Minibinder design against a bacterial XRE family transcriptional regulator

A lone tryptophan sat among the leucines and tyrosines of a mostly helical site on the target, a bacterial XRE family transcriptional regulator. The binder was a helical protein of 78 residues. All structures were models, and every effect on binding was predicted from them rather than measured.

Target sequence: MFRATHTPPLSILLGDMFEKNPKKVAKHLGVTVATLKRWKAADHAPKAAMLALFYESRWGYSLLYTTAYNAETIARGLADSLQRTNDALRMRIARLEALGNFESANEPIWKAM

Starting binder: SDDVEEMVEFMRENPDQFRKFLVRFFRRELRARFGGELSDEEIDERAEELAKAFMENDRLMAEFERKFAERMREMMSQ

Predicted complex (target, then binder):
Amino acid sequence: MFRATHTPPLSILLGDMFEKNPKKVAKHLGVTVATLKRWKAADHAPKAAMLALFYESRWGYSLLYTTAYNAETIARGLADSLQRTNDALRMRIARLEALGNFESANEPIWKAM
Amino acid sequence: SDDVEEMVEFMRENPDQFRKFLVRFFRRELRARFGGELSDEEIDERAEELAKAFMENDRLMAEFERKFAERMREMMSQ
Repeated sequence: MFRATHTPPLSILLGDMFEKNPKKVAKHLGVTVATLKRWKAADHAPKAAMLALFYESRWGYSLLYTTAYNAETIARGLADSLQRTNDALRMRIARLEALGNFESANEPIWKAM
Repeated sequence: SDDVEEMVEFMRENPDQFRKFLVRFFRRELRARFGGELSDEEIDERAEELAKAFMENDRLMAEFERKFAERMREMMSQ
């Protein structure tokens, strides 16, 4: 029932990767395609590679997504990021509207400067 | 077995790898939500901020680690 292994089977992680192109996967892992082929044949890779694959899989993203979006702190951080963006856009719009009103007014502003 | 515990410990011992994962995740989420409104530079900056906030939150880290261990057990029991 329980089996002692050093890492999860590589085939399971590779099956859930967002990226399927072995050249791109090998590049992400920092190894050659030949090395990735050897690992696939053994159905085993070093812990660092397995962790990197897990993080870039549907499993890693799903765990993080549910953790991040159920957490008030991260939801507030995303909302604060939106608020900062909105404030910056509002300031840009107000500046452009002021320039437009300035330029469309009958009074020559460049003489007053 | 202690194989799951070894993977969890390895995750803890490699915080830069985890941080990079968070940044990529938040870049993707921000781009999906704000790609038409934010530059790539603004997205990068905010993704780094969110990743830092996540890693500084002990409750979130503990929750993620618990889920990670559970998923590792499932995969290693096959």

In the starting model, binder helix 1 lay along target H6, K47 and L51, and helix 2 covered target Y55, Y61, L64 and Y65. Helix 3 reached toward target G77 and S81, while helix 4 ran from target T67 past the tryptophan, W59, to the loop around P8. Each variant was made from, and compared with, the best design so far, called the template. Mutated positions always belong to the binder.

Variant 1. K to R at position 67, in helix 4, replaced a lysine that touched target L63 and hydrogen-bonded to target T66. For binding to the target, the mutation was predicted to be neutral. Arginine kept the L63 contact without the hydrogen bond, and binder E37 gained a salt bridge to target R92. Either long, basic side chain seemed to serve. The template was unchanged.

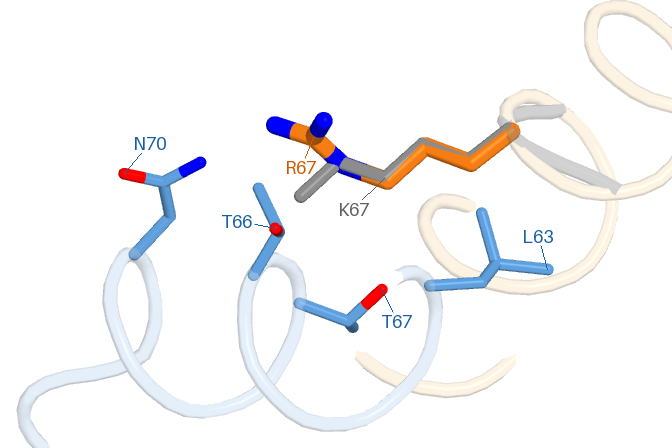
K to R at position 67 near target L63, T66, T67 and N70, with the old binder overlaid on the new pose (old side chain gray, new orange, target blue). Each close-up shows one of several predicted models, with close polar atoms joined by dashes; only those that persist from model to model count as bonds in the text.

Variant 2. L to E at position 50, in helix 3, replaced a leucine resting against target G77. With this mutation, the target was expected to find the binder a far looser partner, and the variant was dropped. No reliable bound arrangement emerged. A carboxylate may have been poorly suited to a spot facing glycine, which has no side chain to pair with it.

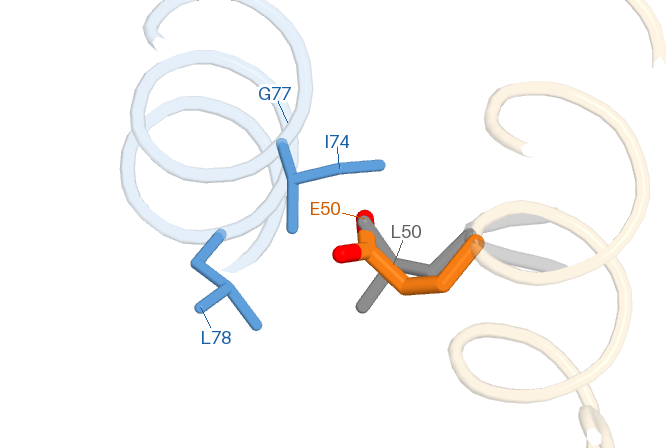
L to E at position 50, overlaid on the template's pose, with target I74, G77 and L78.

Variant 3. F to V at position 10, in helix 1, shrank a residue that touched target K47, A48 and L51. Predicted recognition of the target improved, and this variant became the template. Valine retained K47 and L51, and binder E6 settled against target K47, although binder M75 lost target I12. The smaller hydrophobic side chain may have let helix 1 seat more comfortably.

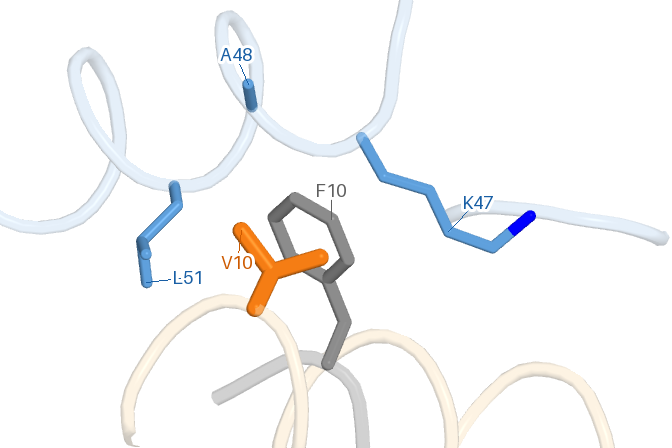
F to V at position 10, with target K47, A48 and L51.

Variant 4. D to P at position 3, F to Y at position 26 and L to K at position 50 came together. D3 had touched and hydrogen-bonded to target H6, while F26 and L50 had no consistent partner in this template. The prediction was a better binder, and all three were carried forward. P3 stayed against H6, Y26 grazed target A68, K50 stayed clear, and binder M75 regained target I12. Proline often suits the start of a helix, but no single mutation could be credited. The tolerance of lysine suggested that variant 2 had suffered from the glutamate more than from losing leucine.

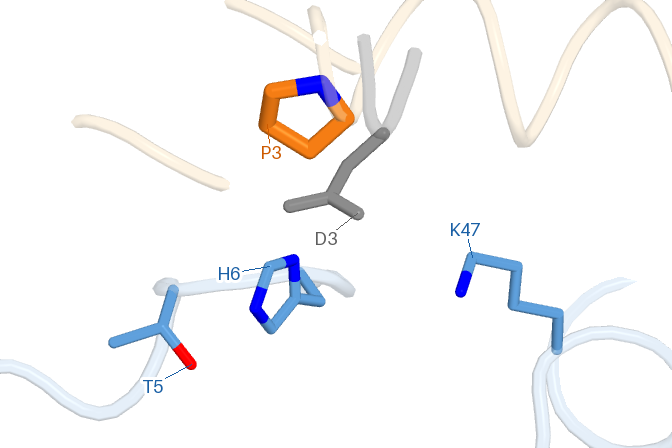
D to P at position 3, with target T5, H6 and K47.

Variant 5. This combined M to Q at position 11, E to F at position 29 and E to K at position 63. M11 had touched target L51 and E63 target T67, while E29 lay against target Y65 and hydrogen-bonded to target Y61 and Y69. The variant was classed as reducing predicted affinity and was not kept. The nonpolar contacts survived, but F29 could not make the hydrogen bonds to the tyrosine hydroxyls. That loss was a plausible cause, though not an isolated one.

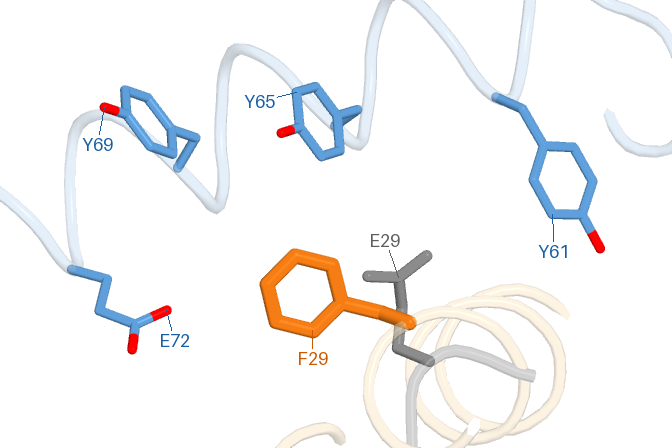
E to F at position 29, with target Y61, Y65, Y69 and E72.

Variant 6. Helix 4 received E to H at position 63, K to W at position 67 and R to W at position 71. The old residues had touched target T67, target L63, and target F54 and W59, respectively. For modelled binding, the set was strongly detrimental, so the template stood. The binder could not be placed with certainty. Rigid indole rings a turn apart may have crowded a surface that flexible side chains had followed easily.

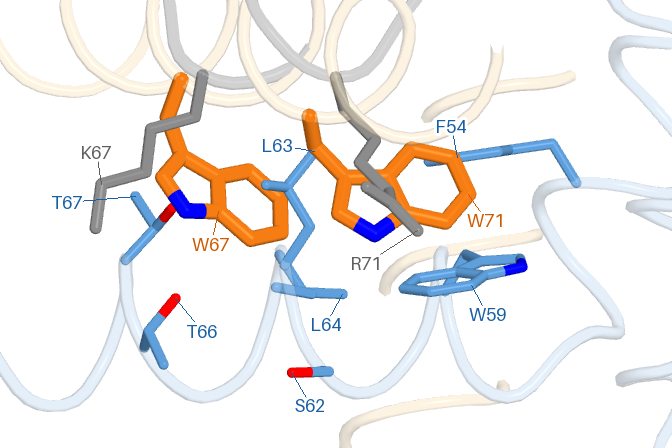
K to W at position 67 and R to W at position 71, overlaid on the template's pose, with target F54, W59, L63 and their neighbours.

Variant 7. M to L at position 75, in helix 4, altered a residue touching target P8, I12, L13 and W59. The target was expected to find this an essentially unchanged partner, and the template stayed. Leucine kept P8 and W59 but no longer reached I12 or L13, while binder M7 picked up target L51. A shorter hydrophobic side chain was apparently enough.

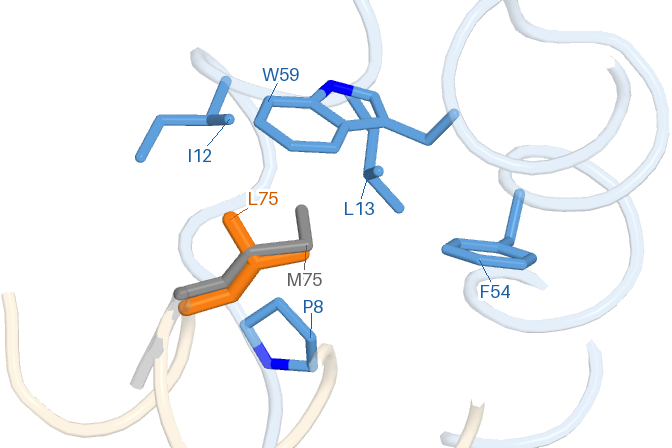
M to L at position 75, with target P8, I12, L13, F54 and W59.

Variant 8. The mutations were E to Q at position 29, F to D at position 68 and M to I at position 75. E29 had engaged the target's tyrosines, F68 had touched target L51, F54 and L63, and M75 had sat by target P8 and W59. Computed recognition was far poorer than in the template, which was retained. No dependable complex was obtained. Putting a charged aspartate into a hydrophobic patch was the likeliest cause, though the other mutations may have contributed.

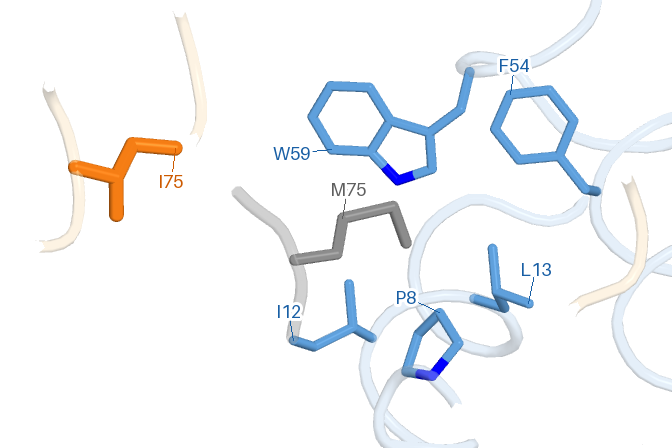
M to I at position 75, overlaid on the template's pose, with target P8, I12, L13, F54 and W59.

Variant 9. F to L at position 25 and E to L at position 29 accompanied S to W at position 77. F25 had touched target Y61, L64 and Y65, E29 had hydrogen-bonded to target Y61 and Y69, and S77 had no regular partner. The prediction was a much worse binder, which was set aside. L25 lost Y61, L29 touched Y65 and Y69 without hydrogen bonds, and W77 found no partner. Binder R33 also came near the like charge of target R76. The target's tyrosines seemed to prefer a ring and a polar partner to the leucines.

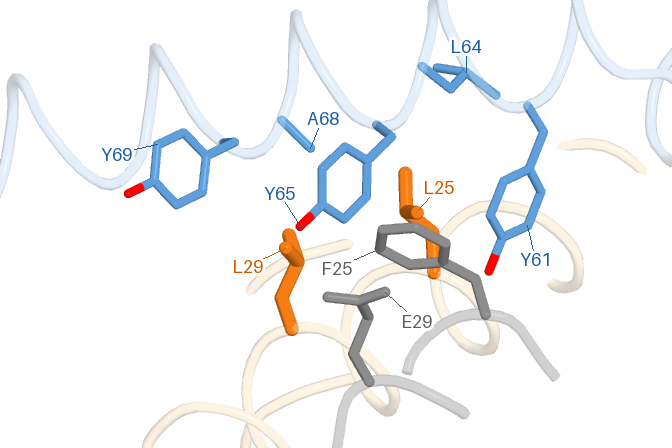
F to L at position 25 and E to L at position 29, with target Y61, L64, Y65, A68 and Y69.

Variant 10. This joined V to A at position 4, S to G at position 39 and M to L at position 75. Only M75 had steadily touched the target, at P8, I12, L13 and W59. The variant was classed as enhancing predicted affinity and became the template. Its contacts changed as in variant 7, with L75 on target P8 and W59. Since that mutation alone had been neutral, the gain probably involved A4 or G39, neither of which engaged the target. Alanine favors helices and glycine eases loop turns, but the contacts did not explain the result.

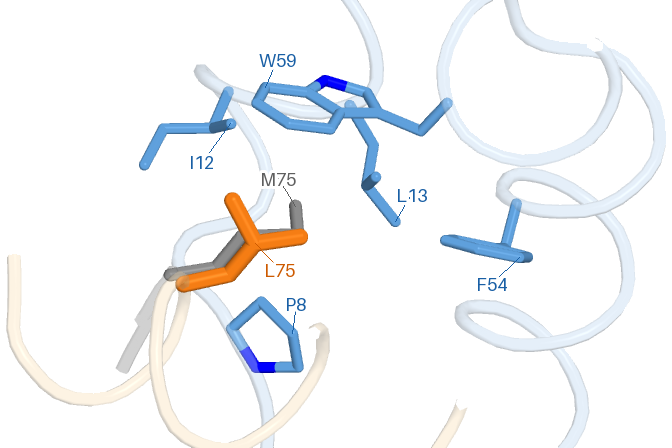
M to L at position 75, with target P8, I12, L13, F54 and W59.

Variant 11. P to K at position 3, R to Q at position 28 and F to Y at position 64 were combined. P3 had touched target H6, R28 target Y61, and F64 target L63, L64 and T67. The set was predicted to be strongly detrimental to binding and was discarded. All those contacts persisted, and K3 added target T5, so the contacts offered no clear reason. Burying the new hydroxyl of Y64 among leucines was one possible cost.

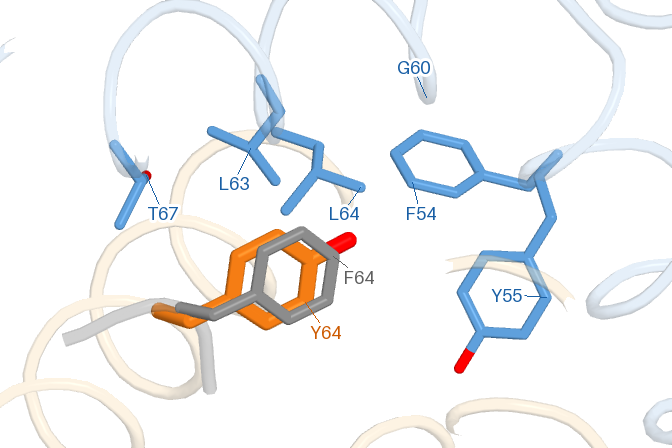
F to Y at position 64, with target L63, L64, T67 and nearby F54, Y55 and G60.

Variant 12. F to N at position 64 was made alone, replacing the helix 4 ring that lay against target L63, L64 and T67. The target was expected to find this a far looser partner, and the template held. The modelling gave no trustworthy placement. A small, polar asparagine presumably left the leucines poorly covered. With variant 11, this suggested that the position needed a large, fully nonpolar side chain.

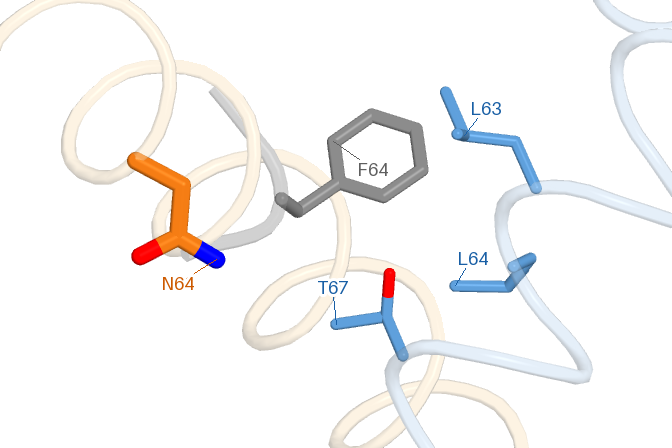
F to N at position 64, overlaid on the template's pose, with target L63, L64 and T67.

Variant 13. This carried E to D at position 6, V to S at position 10 and F to L at position 25. E6 had formed a salt bridge with target K47, V10 had touched the same lysine, and F25 had met target Y61, L64, Y65 and A68. Predicted recognition was poorer than in the template, so nothing was kept. S10 still touched K47, but D6 only brushed target H6 and K47, without the salt bridge. L25 lost A68, and binder E29 lost its hydrogen bond to Y61. Shorter side chains probably cost reach, though their shares could not be separated.

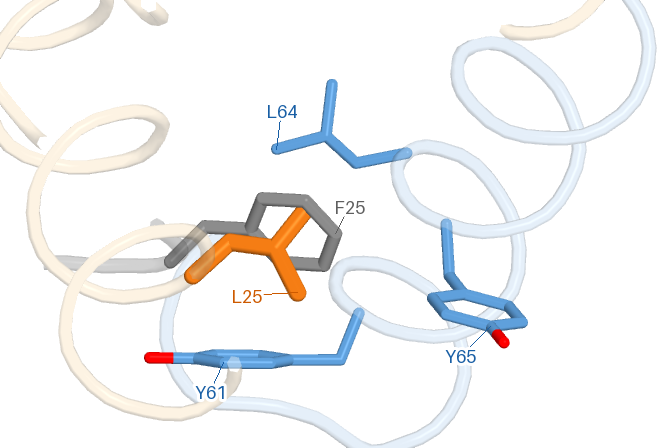
F to L at position 25, with the old binder overlaid on the new pose, beside target Y61, L64 and Y65.

Variant 14. R to V at position 33, R to Y at position 71 and L to E at position 75 came together. R33 had no lasting contact, R71 had touched target F54 and W59, and L75 target P8 and W59. The prediction was a much worse binder, and it was not adopted. V33 skimmed target M91 and R95, and Y71 kept the arginine's partners. E75 lost W59, while binder F68 lost target L63 and binder Q78 lost target I12. A charge at this hydrophobic spot may have unsettled helix 4.

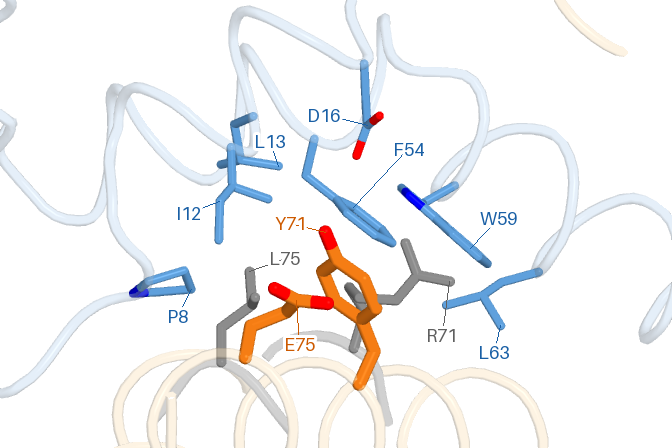
L to E at position 75 and R to Y at position 71, with target P8, F54, W59 and surrounding residues.

Variant 15. Helix 2 received L to A at position 22, R to H at position 28 and R to Q at position 33. L22 had touched target L64 and R28 target Y61, while R33 was unpaired. The variant was classed as neutral for predicted affinity, leaving the template in place. A22 hardly reached L64, H28 stayed against Y61 and hydrogen-bonded to it, and Q33 remained unpaired. These positions were either tolerant, or small gains and losses cancelled.

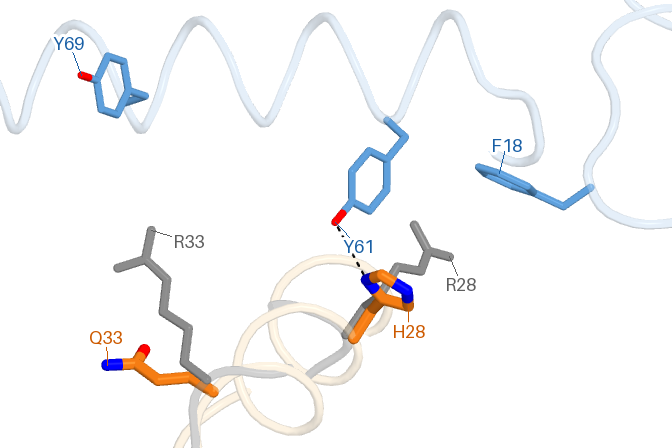
R to H at position 28 and R to Q at position 33, with target F18, Y61 and Y69.

Variant 16. The mutations were Q to M at position 17, F to L at position 68 and M to Y at position 76. Q17 had touched target Y55, F68 target L51, F54 and L63, and M76 target H6, T7 and P8. For computed binding, the combination was detrimental and was not kept. Each new residue retained those partners. M17 added target L51 and A52, and Y76 hydrogen-bonded to the backbone of target H6, although binder M11 lost L51. The added contacts did not account for the decline; leucine may have filled the space at position 68 less well than phenylalanine.

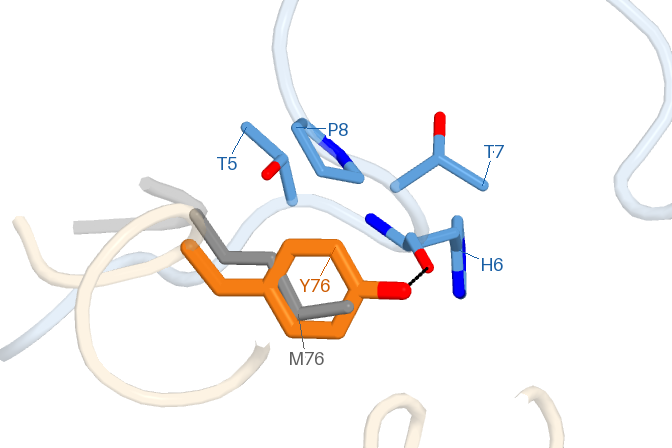
M to Y at position 76, with target T5, H6, T7 and P8.

The best design overall was variant 10, which differed from the start by P3, A4, V10, Y26, G39, K50 and L75. It was predicted to bind far better than the starting binder, and its interface was modelled with confidence.

Final binder: SDPAEEMVEVMRENPDQFRKFLVRFYRRELRARFGGELGDEEIDERAEEKAKAFMENDRLMAEFERKFAERMRELMSQ

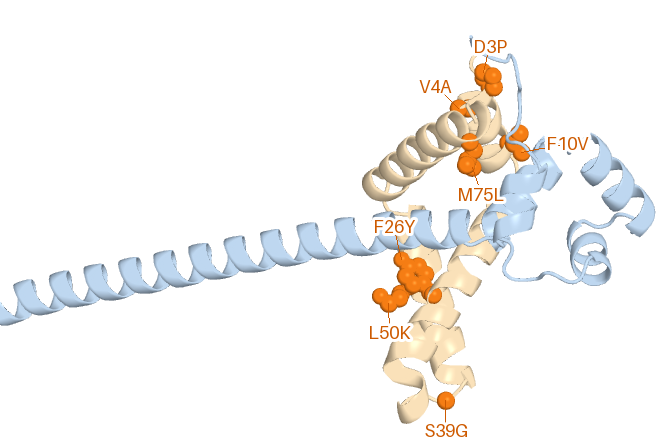
The final complex, with the target pale blue, the binder pale orange and the side chains that differ from the start as orange spheres.

The predictions favored a hydrophobic core, with binder F21, F25, F54, F64 and F68 covering the target surface around L51, F54, Y55, L63 and L64. The clearest evidence was for phenylalanine at position 64. Support for the rings at 25 and 68 came only from combined mutations, and positions 21 and 54 were never varied. They also favored valine over phenylalanine at position 10, and accepted leucine or methionine at 75, beside target P8 and W59.

At the rim, the favored designs kept binder E6 paired with target K47, E29 hydrogen-bonded to target Y61 and Y69, and long, flexible side chains at 67 and 71. The predictions argued against glutamate at position 50 and asparagine at 64. With less certainty, they argued against acidic residues at 68 and 75, tyrosine at 64, hydrophobic replacements at 29, and paired tryptophans at 67 and 71.